User: The target is the MD-2-related lipid-recognition domain-containing protein from Drosophila.
Target sequence: MAATVKFTNAVCETKNKTWVTFDRCRLRAINRNKTVLNVDLNFLHPVHTADLNFRMQKKANGYKPWLGEYTVDFCALMRKSNHPVIKILIGVFKDFSTLNHTCPYVGKQILRDFYWDPTDLTVPLPSGEYAVLLTWIFDKKPQFVTKVYFTFHQDIFKD
Starting minibinder, 87 residues: DDDDDDDEEVLELKIFVEFFFQFLKKIYEEDGEDGGLSDEQVKLLEKIEEKLNQENNEEEYKELFKLIIEFMFNPDGDDDIIRIKLN

Computed backbone of the complex, before any changes:
């Protein structure tokens, strides 16, 4: 396999228990090449708008910011599901989660057995250890955070 | 003294940015006869491509990446779907 991605840790934290609670946030190894992520959370109020802040970190001497900081209007993104780039992005998680329709969202939300298969898109990431920090912002406040750690290995420098 | 470290980081960034630009071009070329791009959008892609063919420093590659990502999410420029802060 020319590229491999393996989740190594996942941390979920609510910053506001009156809006968001977690029931599950864990990794499960399926086999030596496949680790899946399961997240169960509850929205205690309807979420009509949400910003998703995305930060990527690469491990060097500690985890350091890599490629900047991105804030996405999640509800606008889901309304543009026919846009070619946005359709690809939604397709990354849509079949694994209840986050598969336009806003609003309320109640239990599930990400089930999520994994990313790099064979569909070979991105030229340097081999290394990475973290992705997702902060979800409702009502102009950070409400919860998920941080997912993974290793990426690409054999682009070997025959 | 410190130039050697910068060269490796710039090369990694260059490869990454060029990949995303080619990916962007492929998506819009495959999404129809002309991808539905306006003359202004085509000019922007040509401008990005021209800049990529020049010698760039780290900051310039980061700015080019920002432009590519903004175009990928909002080619029409009329929605504020994504906001990017570099560094």
């Amino acid at each position: 396999m020319a590229a491999t991605v393996k989740f190594t840790n996942a941390v979920c934290e609510t910053k506001n228990k009156t809006w968001v609670t977690f029931d599950r946030c864990r990794l499960r190894a399926i086999n030596r090449n496949k680790t899946v992520l399961n997240v169960d959370l509850n929205f205690l109020h309807p979420v009509h708008t949400a910003d998703l802040n995305f930060r990527m970190q690469k491990k060097a001497n500690g985890y350091k910011p890599w490629l900047g900081e991105y804030t996405v209007d999640f509800c606008a993104l889901m309304r543009k599901s026919n846009h070619p780039v946005i359709k690809i992005l939604i397709g990354v998680f849509k079949d694994f989660s209840t986050l598969n329709h336009t806003c609003p969202y309320v109640g239990k939300q599930i990400l089930r057995d999520f994994y990313w298969d790099p064979t569909d898109l070979t991105v030229p990431l340097p081999s290394g250890e990475y973290a992705v920090l997702l902060t979800w912002i409702f009502d102009k406040k950070p409400q919860f955070v998920t941080k997912v750690y993974f290793t990426f290995h690409q054999d682009i420098f070997k025959d | 003294d410190d130039d050697d470290d910068d060269d490796e980081e710039v090369l990694e960034l260059k490869i990454f940015v060029e990949f995303f630009f080619q990916f962007l071009k492929k998506i819009y070329e495959e999404d129809g006869e002309d991808g539905g791009l306006s003359d202004e959008q085509v000019k922007l892609l040509e401008k990005i491509e021209e800049k990529l063919n020049q010698e760039n420093n780290e900051e310039e590659y980061k700015e080019l990446f920002k432009l590519i990502i903004e175009f990928m999410f909002n080619p029409d420029g009329d929605d504020d779907i994504i906001r990017i802060k570099l560094n």
The structures and binding effects discussed here are all computed estimates, and only experiments could confirm them. First mutation: F19L, in the binder's helix 1. For binding to the target, is this variant predicted to be an upgrade or a downgrade?

Model: Neither; it is predicted to be a sideways move, so the starting design remains the parent. Phe19 lies against the target's Leu121, Thr122, Val123 and Pro124, while Leu19 keeps only Pro124. Nearby, the binder's Phe23 picks up Val123, which may help offset the loss. Leucine is smaller but still greasy, so it plausibly remains acceptable beside this loop.

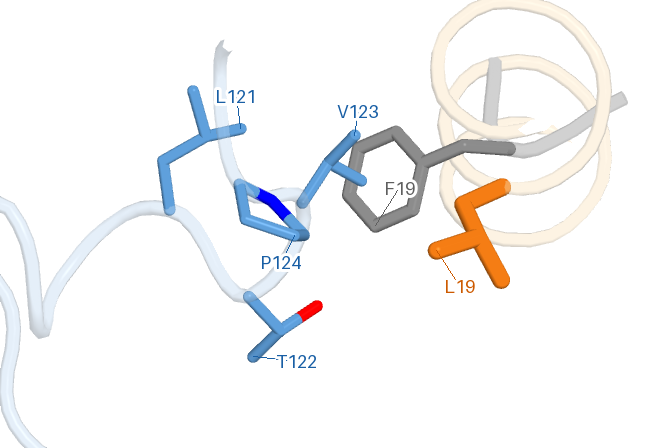
F19L in close-up, with the old side chain in gray, the new one in orange and the target's Leu121, Thr122, Val123 and Pro124 in blue. Dashes in these pictures mark polar contacts in a single prediction; the text goes by what most predictions agree on, which may be fewer bonds.

User: Next is M72Q, in helix 3 of the binder. Beneficial, detrimental or neutral?

Model: Detrimental, by prediction, and the parent is unchanged. Met72 rests on the target's Val85. Gln72 only grazes Val85 and His83, and three helix 1 residues, Ile15, Phe19 and Ile27, each lose a contact too. The likely reason is polarity: an amide is a poor partner for valine's hydrocarbon surface.

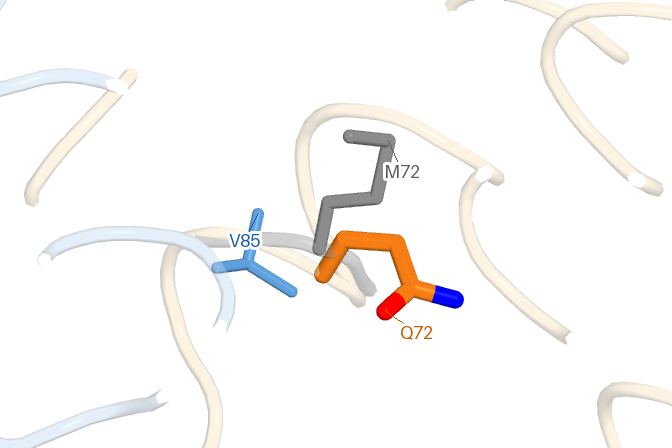
M72Q beside the target's Val85.

User: One residue along is Phe73. Does F73W weaken the predicted binding?

Model: Yes, it does, according to the model, so Phe73 stays. Phe73 sits between the target's Leu77 and Leu89, and Trp73 holds on to Leu89 alone. Both side chains are aromatic and largely nonpolar, so size is the probable problem: the bulkier indole may not fit where phenyl does.

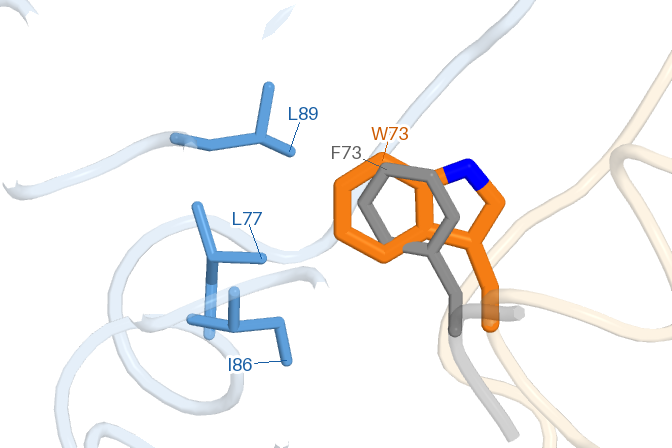
F73W near the target's Leu77, Ile86 and Leu89.

User: Now D80N, in the loop after helix 3. Would this variant be a stronger or a weaker candidate for binding the target?

Model: Neither; the two are predicted to be equivalent, and Asp80 is kept. Neither Asp80 nor Asn80 has a lasting contact with the target. The mutation removes a negative charge, but at a position that isn't engaged, which probably explains why so little changes.

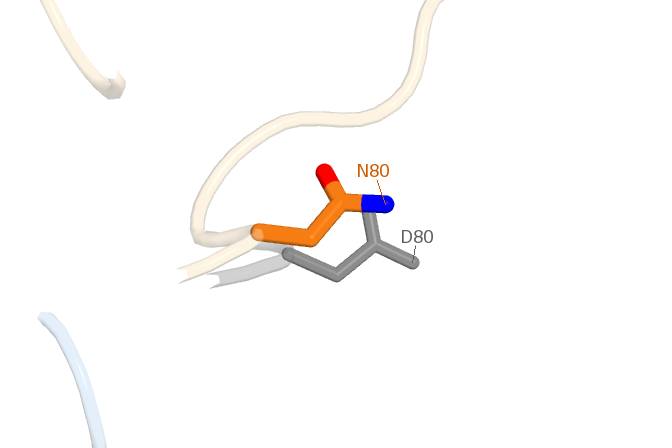
D80N, with no target residue close enough to be drawn.

User: Then L86M, near the binder's C-terminus. Is the variant predicted to bind the target better or worse than the parent?

Model: Better, so L86M is carried forward and its variant becomes the parent. Leu86 does little more than brush the target's Gly68. Met86 lies against Leu67 and Tyr70, and the binder's Leu13 also gains Leu67, though Phe19 gives up Leu121. Methionine's long, flexible, nonpolar side chain probably suits this greasy patch.

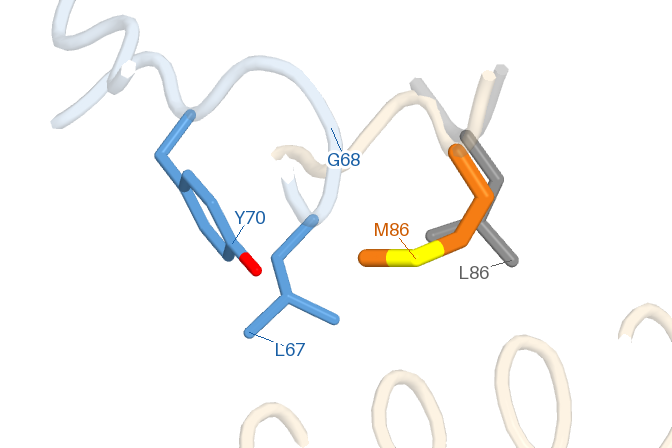
L86M with the target's Leu67, Gly68 and Tyr70.

User: With Met86 in place, consider I82L, in the binder's edge strand. Is this variant a weaker or stronger partner for the target?

Model: Weaker, it appears from the predictions, and Ile82 is retained. Ile82 packs against the target's Val72, whereas Leu82 shifts to Tyr70. Around it, Met86 and Leu13 both come away from Leu67, and the hydrogen bond from Asn87's side chain to the backbone of Gly68 disappears. Leucine is just as greasy as isoleucine, so the difference in shape is the likelier cause.

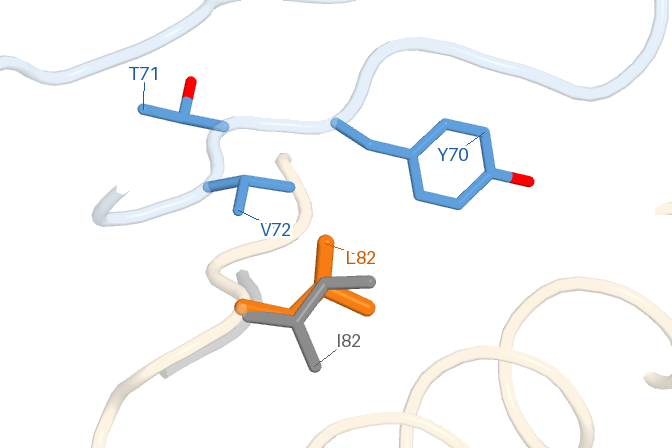
I82L alongside the target's Tyr70, Thr71 and Val72.

User: Ile81 is next door, facing a stretch of target that includes Lys80. For I81D, is an upgrade or a downgrade predicted?

Model: A downgrade, so the parent keeps Ile81. That residue covers the target's Ala76 and Leu77 and pairs backbone to backbone with Asp73. Asp81 trades all of this for a salt bridge with Lys80. The strand pairings of the binder's Arg83 with Thr71 and Lys85 with Glu69 vanish as well. One new charge pair apparently doesn't repay the lost nonpolar packing and strand pairing.

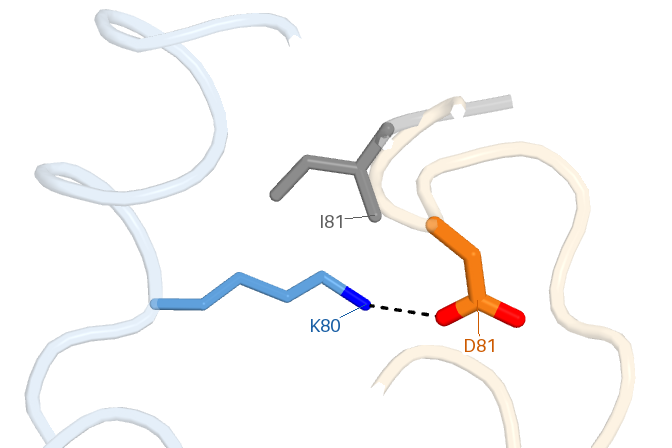
I81D by the target's Lys80, with the old binder laid onto the new pose.

User: Back to position 73, this time with F73Y. How should it be labelled: beneficial, detrimental or neutral?

Model: Detrimental, and by a large predicted margin; Phe73 stays. In this parent, Phe73 touches the target's Val85, Ile86 and Leu89. Tyr73 keeps Val85 and Leu89 but loses Ile86. Tyrosine is phenylalanine plus a hydroxyl, and that polar group is probably unwelcome among these aliphatic side chains.

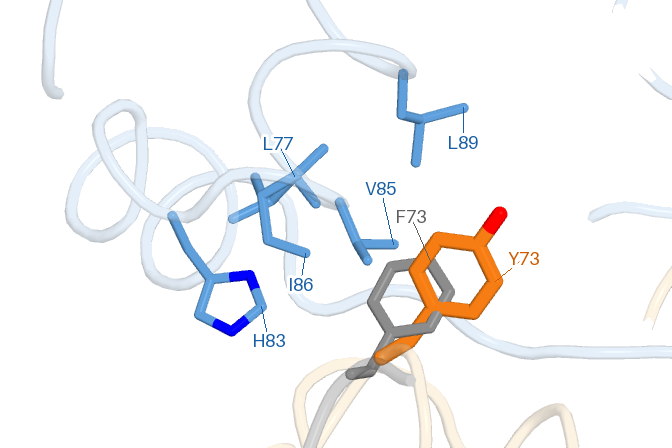
F73Y with the target's Leu77, His83, Val85, Ile86 and Leu89.

User: What about L11K, close to the start of helix 1? Does it weaken the predicted binding?

Model: No, binding looks unaffected in the model, and the parent carries on with Leu11. Neither side chain makes a lasting contact with the target. The Asn87 hydrogen bond to Gly68 is absent from this variant, yet the overall prediction hardly moves. A lysine is plausibly tolerated here because the position lies outside the contact surface.

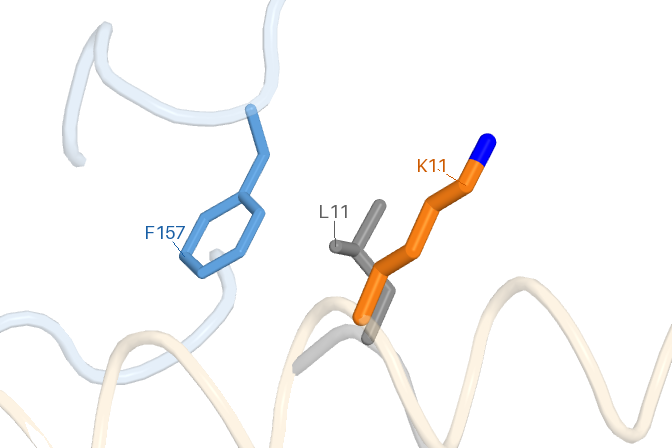
L11K, with the target's Phe157 the only target residue drawn.

User: Ile82 again, now shortened by I82V. Is this a stronger or a weaker candidate for binding the target?

Model: Weaker, it seems from the prediction, so Ile82 remains. Val82, like Leu82 before it, swaps the target's Val72 for Tyr70. In helix 1, Ile15 loses Pro124, and Phe19 loses Thr122 and Val123. Valine is branched like isoleucine but smaller, so the missing bulk may matter.

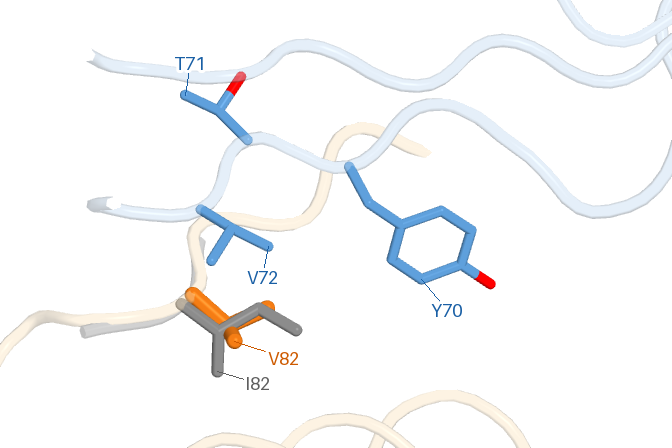
I82V near the target's Tyr70, Thr71 and Val72.

User: Phe16, in helix 1, touches the target's Trp66, Leu67, Val123 and Leu125. Does F16V leave the binder better or worse than the parent?

Model: Neither; predicted binding is about equal, and the parent keeps Phe16. Val16 merely skims Pro124 and Leu125, so nearly all of phenylalanine's packing is gone. Elsewhere, Ile27 gains Ile88 and Tyr28 gains Val85, which may make up for some of it. Phe16's broad contact seems to count for less than it looks.

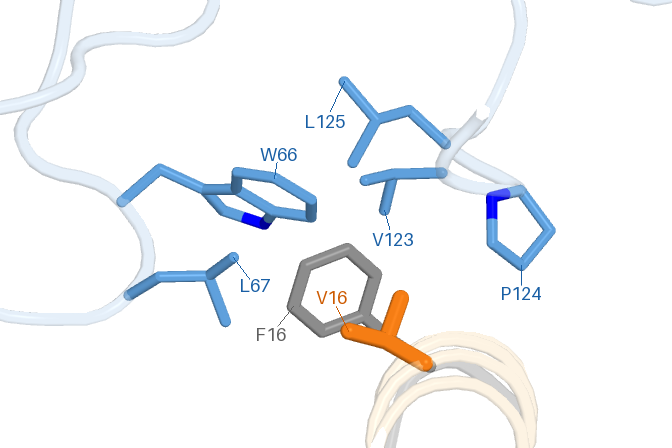
F16V with the target's Trp66, Leu67, Val123, Pro124 and Leu125.

User: Now D79S, in the loop before the edge strand. Would the variant be a weaker or stronger partner for the target?

Model: Weaker, the model suggests, so Asp79 is kept. Asp79 forms a salt bridge with the target's Lys80, which Ser79 scarcely reaches. Met86 also leaves Leu67, and Asn87 loses its hydrogen bond to Gly68. Serine carries no charge to offer the lysine, and that is the simplest explanation.

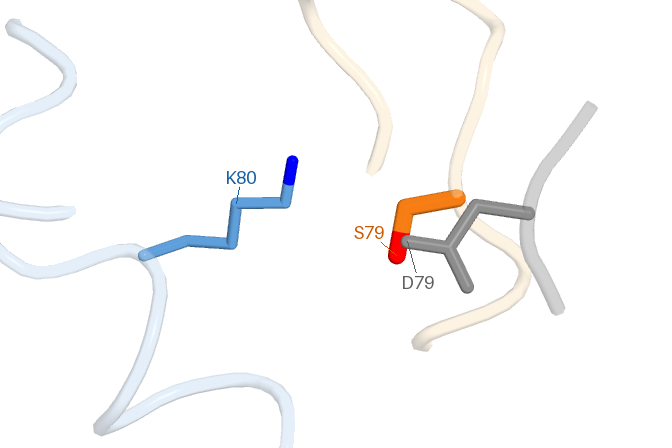
D79S beside the target's Lys80.

User: Return to position 16 with F16I. An upgrade or a downgrade for binding to the target?

Model: An upgrade, by prediction; F16I joins L86M in the new parent. Ile16 keeps Trp66 and gives up Leu67, Val123 and Leu125. Meanwhile Phe19 gains Leu121, Ile27 gains Ile88 and Tyr28 gains Val85. A mid-sized aliphatic side chain may let the rest of helix 1 settle more closely, but the contacts alone don't prove it.

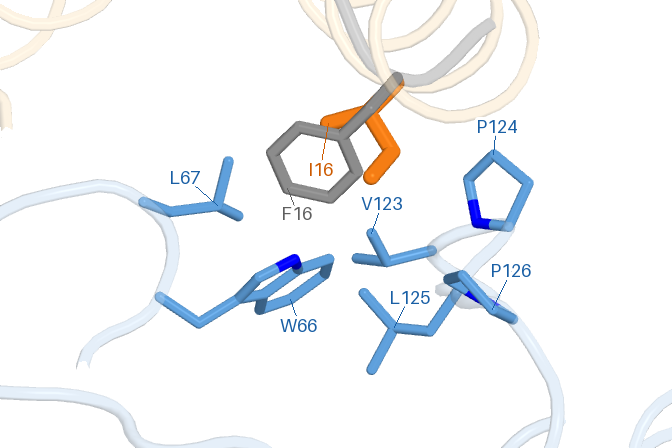
F16I around the target's Trp66, Leu67, Val123, Pro124, Leu125 and Pro126.

User: Met86 came in earlier. Should M86Q be called beneficial, detrimental or neutral?

Model: Detrimental, according to the prediction, and Met86 stays. It packs on the target's Leu67, while Gln86 makes no lasting contact at all. Asn87's hydrogen bond to Gly68 is lost alongside. The two side chains are similar in length, so polarity is the likely culprit.

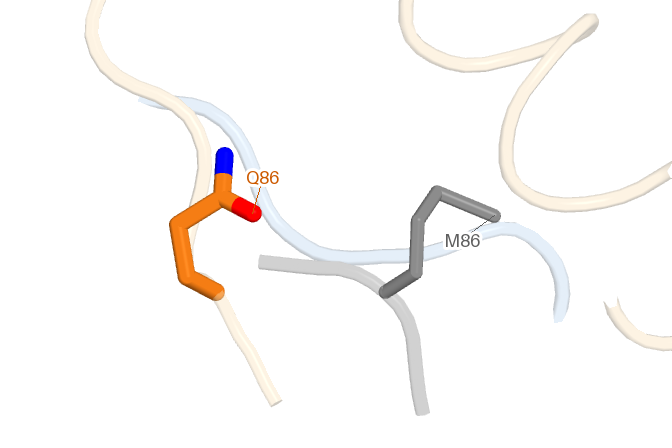
M86Q, with the old binder laid onto the new pose and no target residue close enough to be drawn.

User: E33L falls in the loop after helix 1. Does it weaken the predicted binding?

Model: No, binding looks unchanged in the model, so Glu33 is kept. Neither Glu33 nor Leu33 has a steady partner on the target. The neighbouring Asp31 does lose its contact with Pro84, without any clear cost. Greasiness probably brings little where there is no target surface to cover.

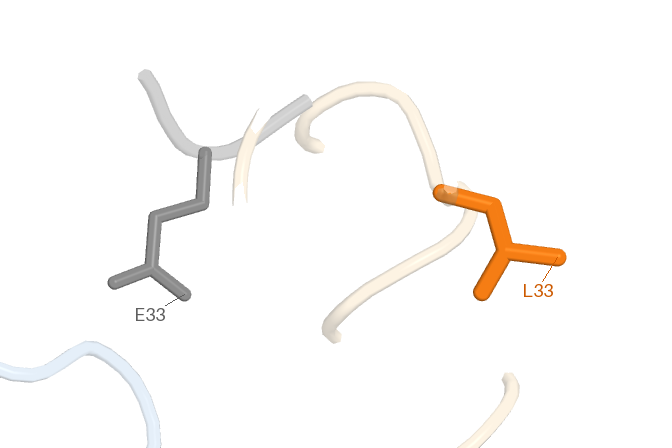
E33L, with the old binder laid onto the new pose and no target residue close enough to be drawn.

User: Arg83 in the edge strand has a salt bridge with the target's Asp51. Is the R83Q variant a stronger or a weaker candidate?

Model: Neither; it is predicted to be equivalent, and the parent retains Arg83. Gln83 loses the salt bridge and the packing on Thr71, but the backbone-to-backbone hydrogen bond with Thr71 survives. That pairing doesn't depend on the side chain's charge, which may be why the swap is tolerated.

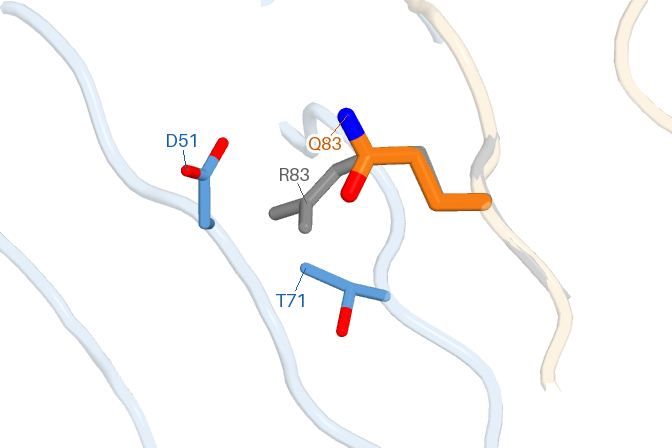
R83Q with the target's Asp51 and Thr71.

User: Next, P75K, just past the end of helix 3. Is the binder predicted to bind better or worse than the parent?

Model: Worse, so Pro75 stays. Pro75 packs on the target's His83, and Lys75 has no lasting contact there. Met72's backbone gains a hydrogen bond to His83, but Phe19 and Phe23 both lose Leu121, and Ile27 loses Ile88. A long charged side chain is probably a poor replacement for compact, nonpolar proline.

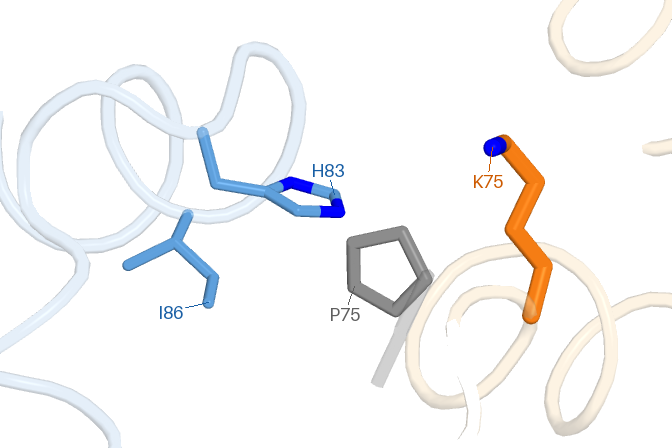
P75K near the target's His83 and Ile86.

User: Last, D34F, in the loop between the first two helices. Is it a weaker or stronger partner for the target?

Model: Stronger, it appears from the prediction, and D34F is carried forward. The contacts don't explain why: neither Asp34 nor Phe34 has a lasting one with the target. Elsewhere, Pro75 gains Ile86 and Asp31 loses Pro84, which is too little to settle the matter.

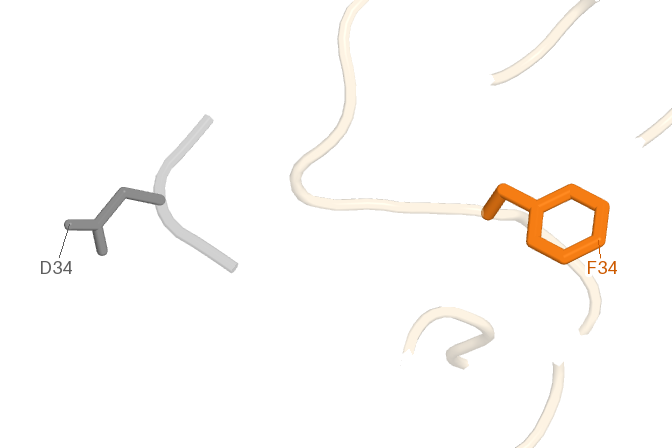
D34F, with the old binder laid onto the new pose and no target residue close enough to be drawn.

User: So where does the design end up?

Model: The overall best combines L86M, F16I and D34F, and it is predicted to bind far better than the starting design.
Final sequence: DDDDDDDEEVLELKIIVEFFFQFLKKIYEEDGEFGGLSDEQVKLLEKIEEKLNQENNEEEYKELFKLIIEFMFNPDGDDDIIRIKMN

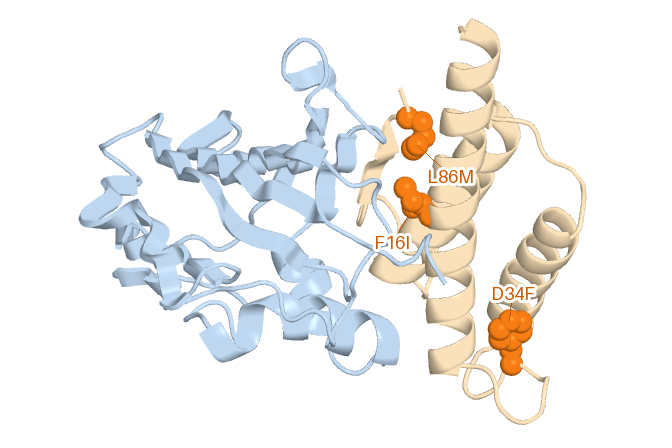
The whole final complex, with the target in pale blue, the binder in pale orange and the side chains that differ from the start as orange spheres.

User: What does this target want from a binder?

Model: The predictions favor three cooperating regions. The first is a greasy face on helix 1, where Ile15, Ile16, Phe19, Phe20, Phe23 and Ile27 cover the target's 121–124 loop, Trp66 and the helix residues Pro84, Val85 and Ile88. Position 16 does best with isoleucine; valine and phenylalanine come out about level with each other. Position 19 accepts leucine as well as phenylalanine.

The second is helix 3 and the loop after it. Position 73 calls for phenylalanine, since tryptophan is predicted to be worse and tyrosine much worse. Position 72 favors methionine over glutamine, and position 75 proline over lysine. Around the target's Lys80, acidic residues fit: Asp79 outperforms serine, and in the final model Asp76 and Asp78 hold the salt bridges. That acid belongs in the loop, not at position 81, where isoleucine is favored over aspartate.

The third is the edge strand and tail. Backbone pairing with the target's Glu69, Thr71 and Asp73 lines up the strand. Position 82 wants isoleucine, as both leucine and valine fall short. Position 86 wants methionine, ahead of leucine and glutamine. The charge at Arg83 looks dispensable, at least when glutamine replaces it.

What to avoid, then, is polar or charged side chains at the greasy contacts, and assuming that more contact always means better binding: Phe16 touches more of the target than Ile16, yet isoleucine is favored. Positions 11, 33 and 80 tolerate the single changes tried, so they offer some freedom. Phe34 is worth keeping on the strength of the prediction, but its benefit remains unexplained and makes a weak basis for a general rule.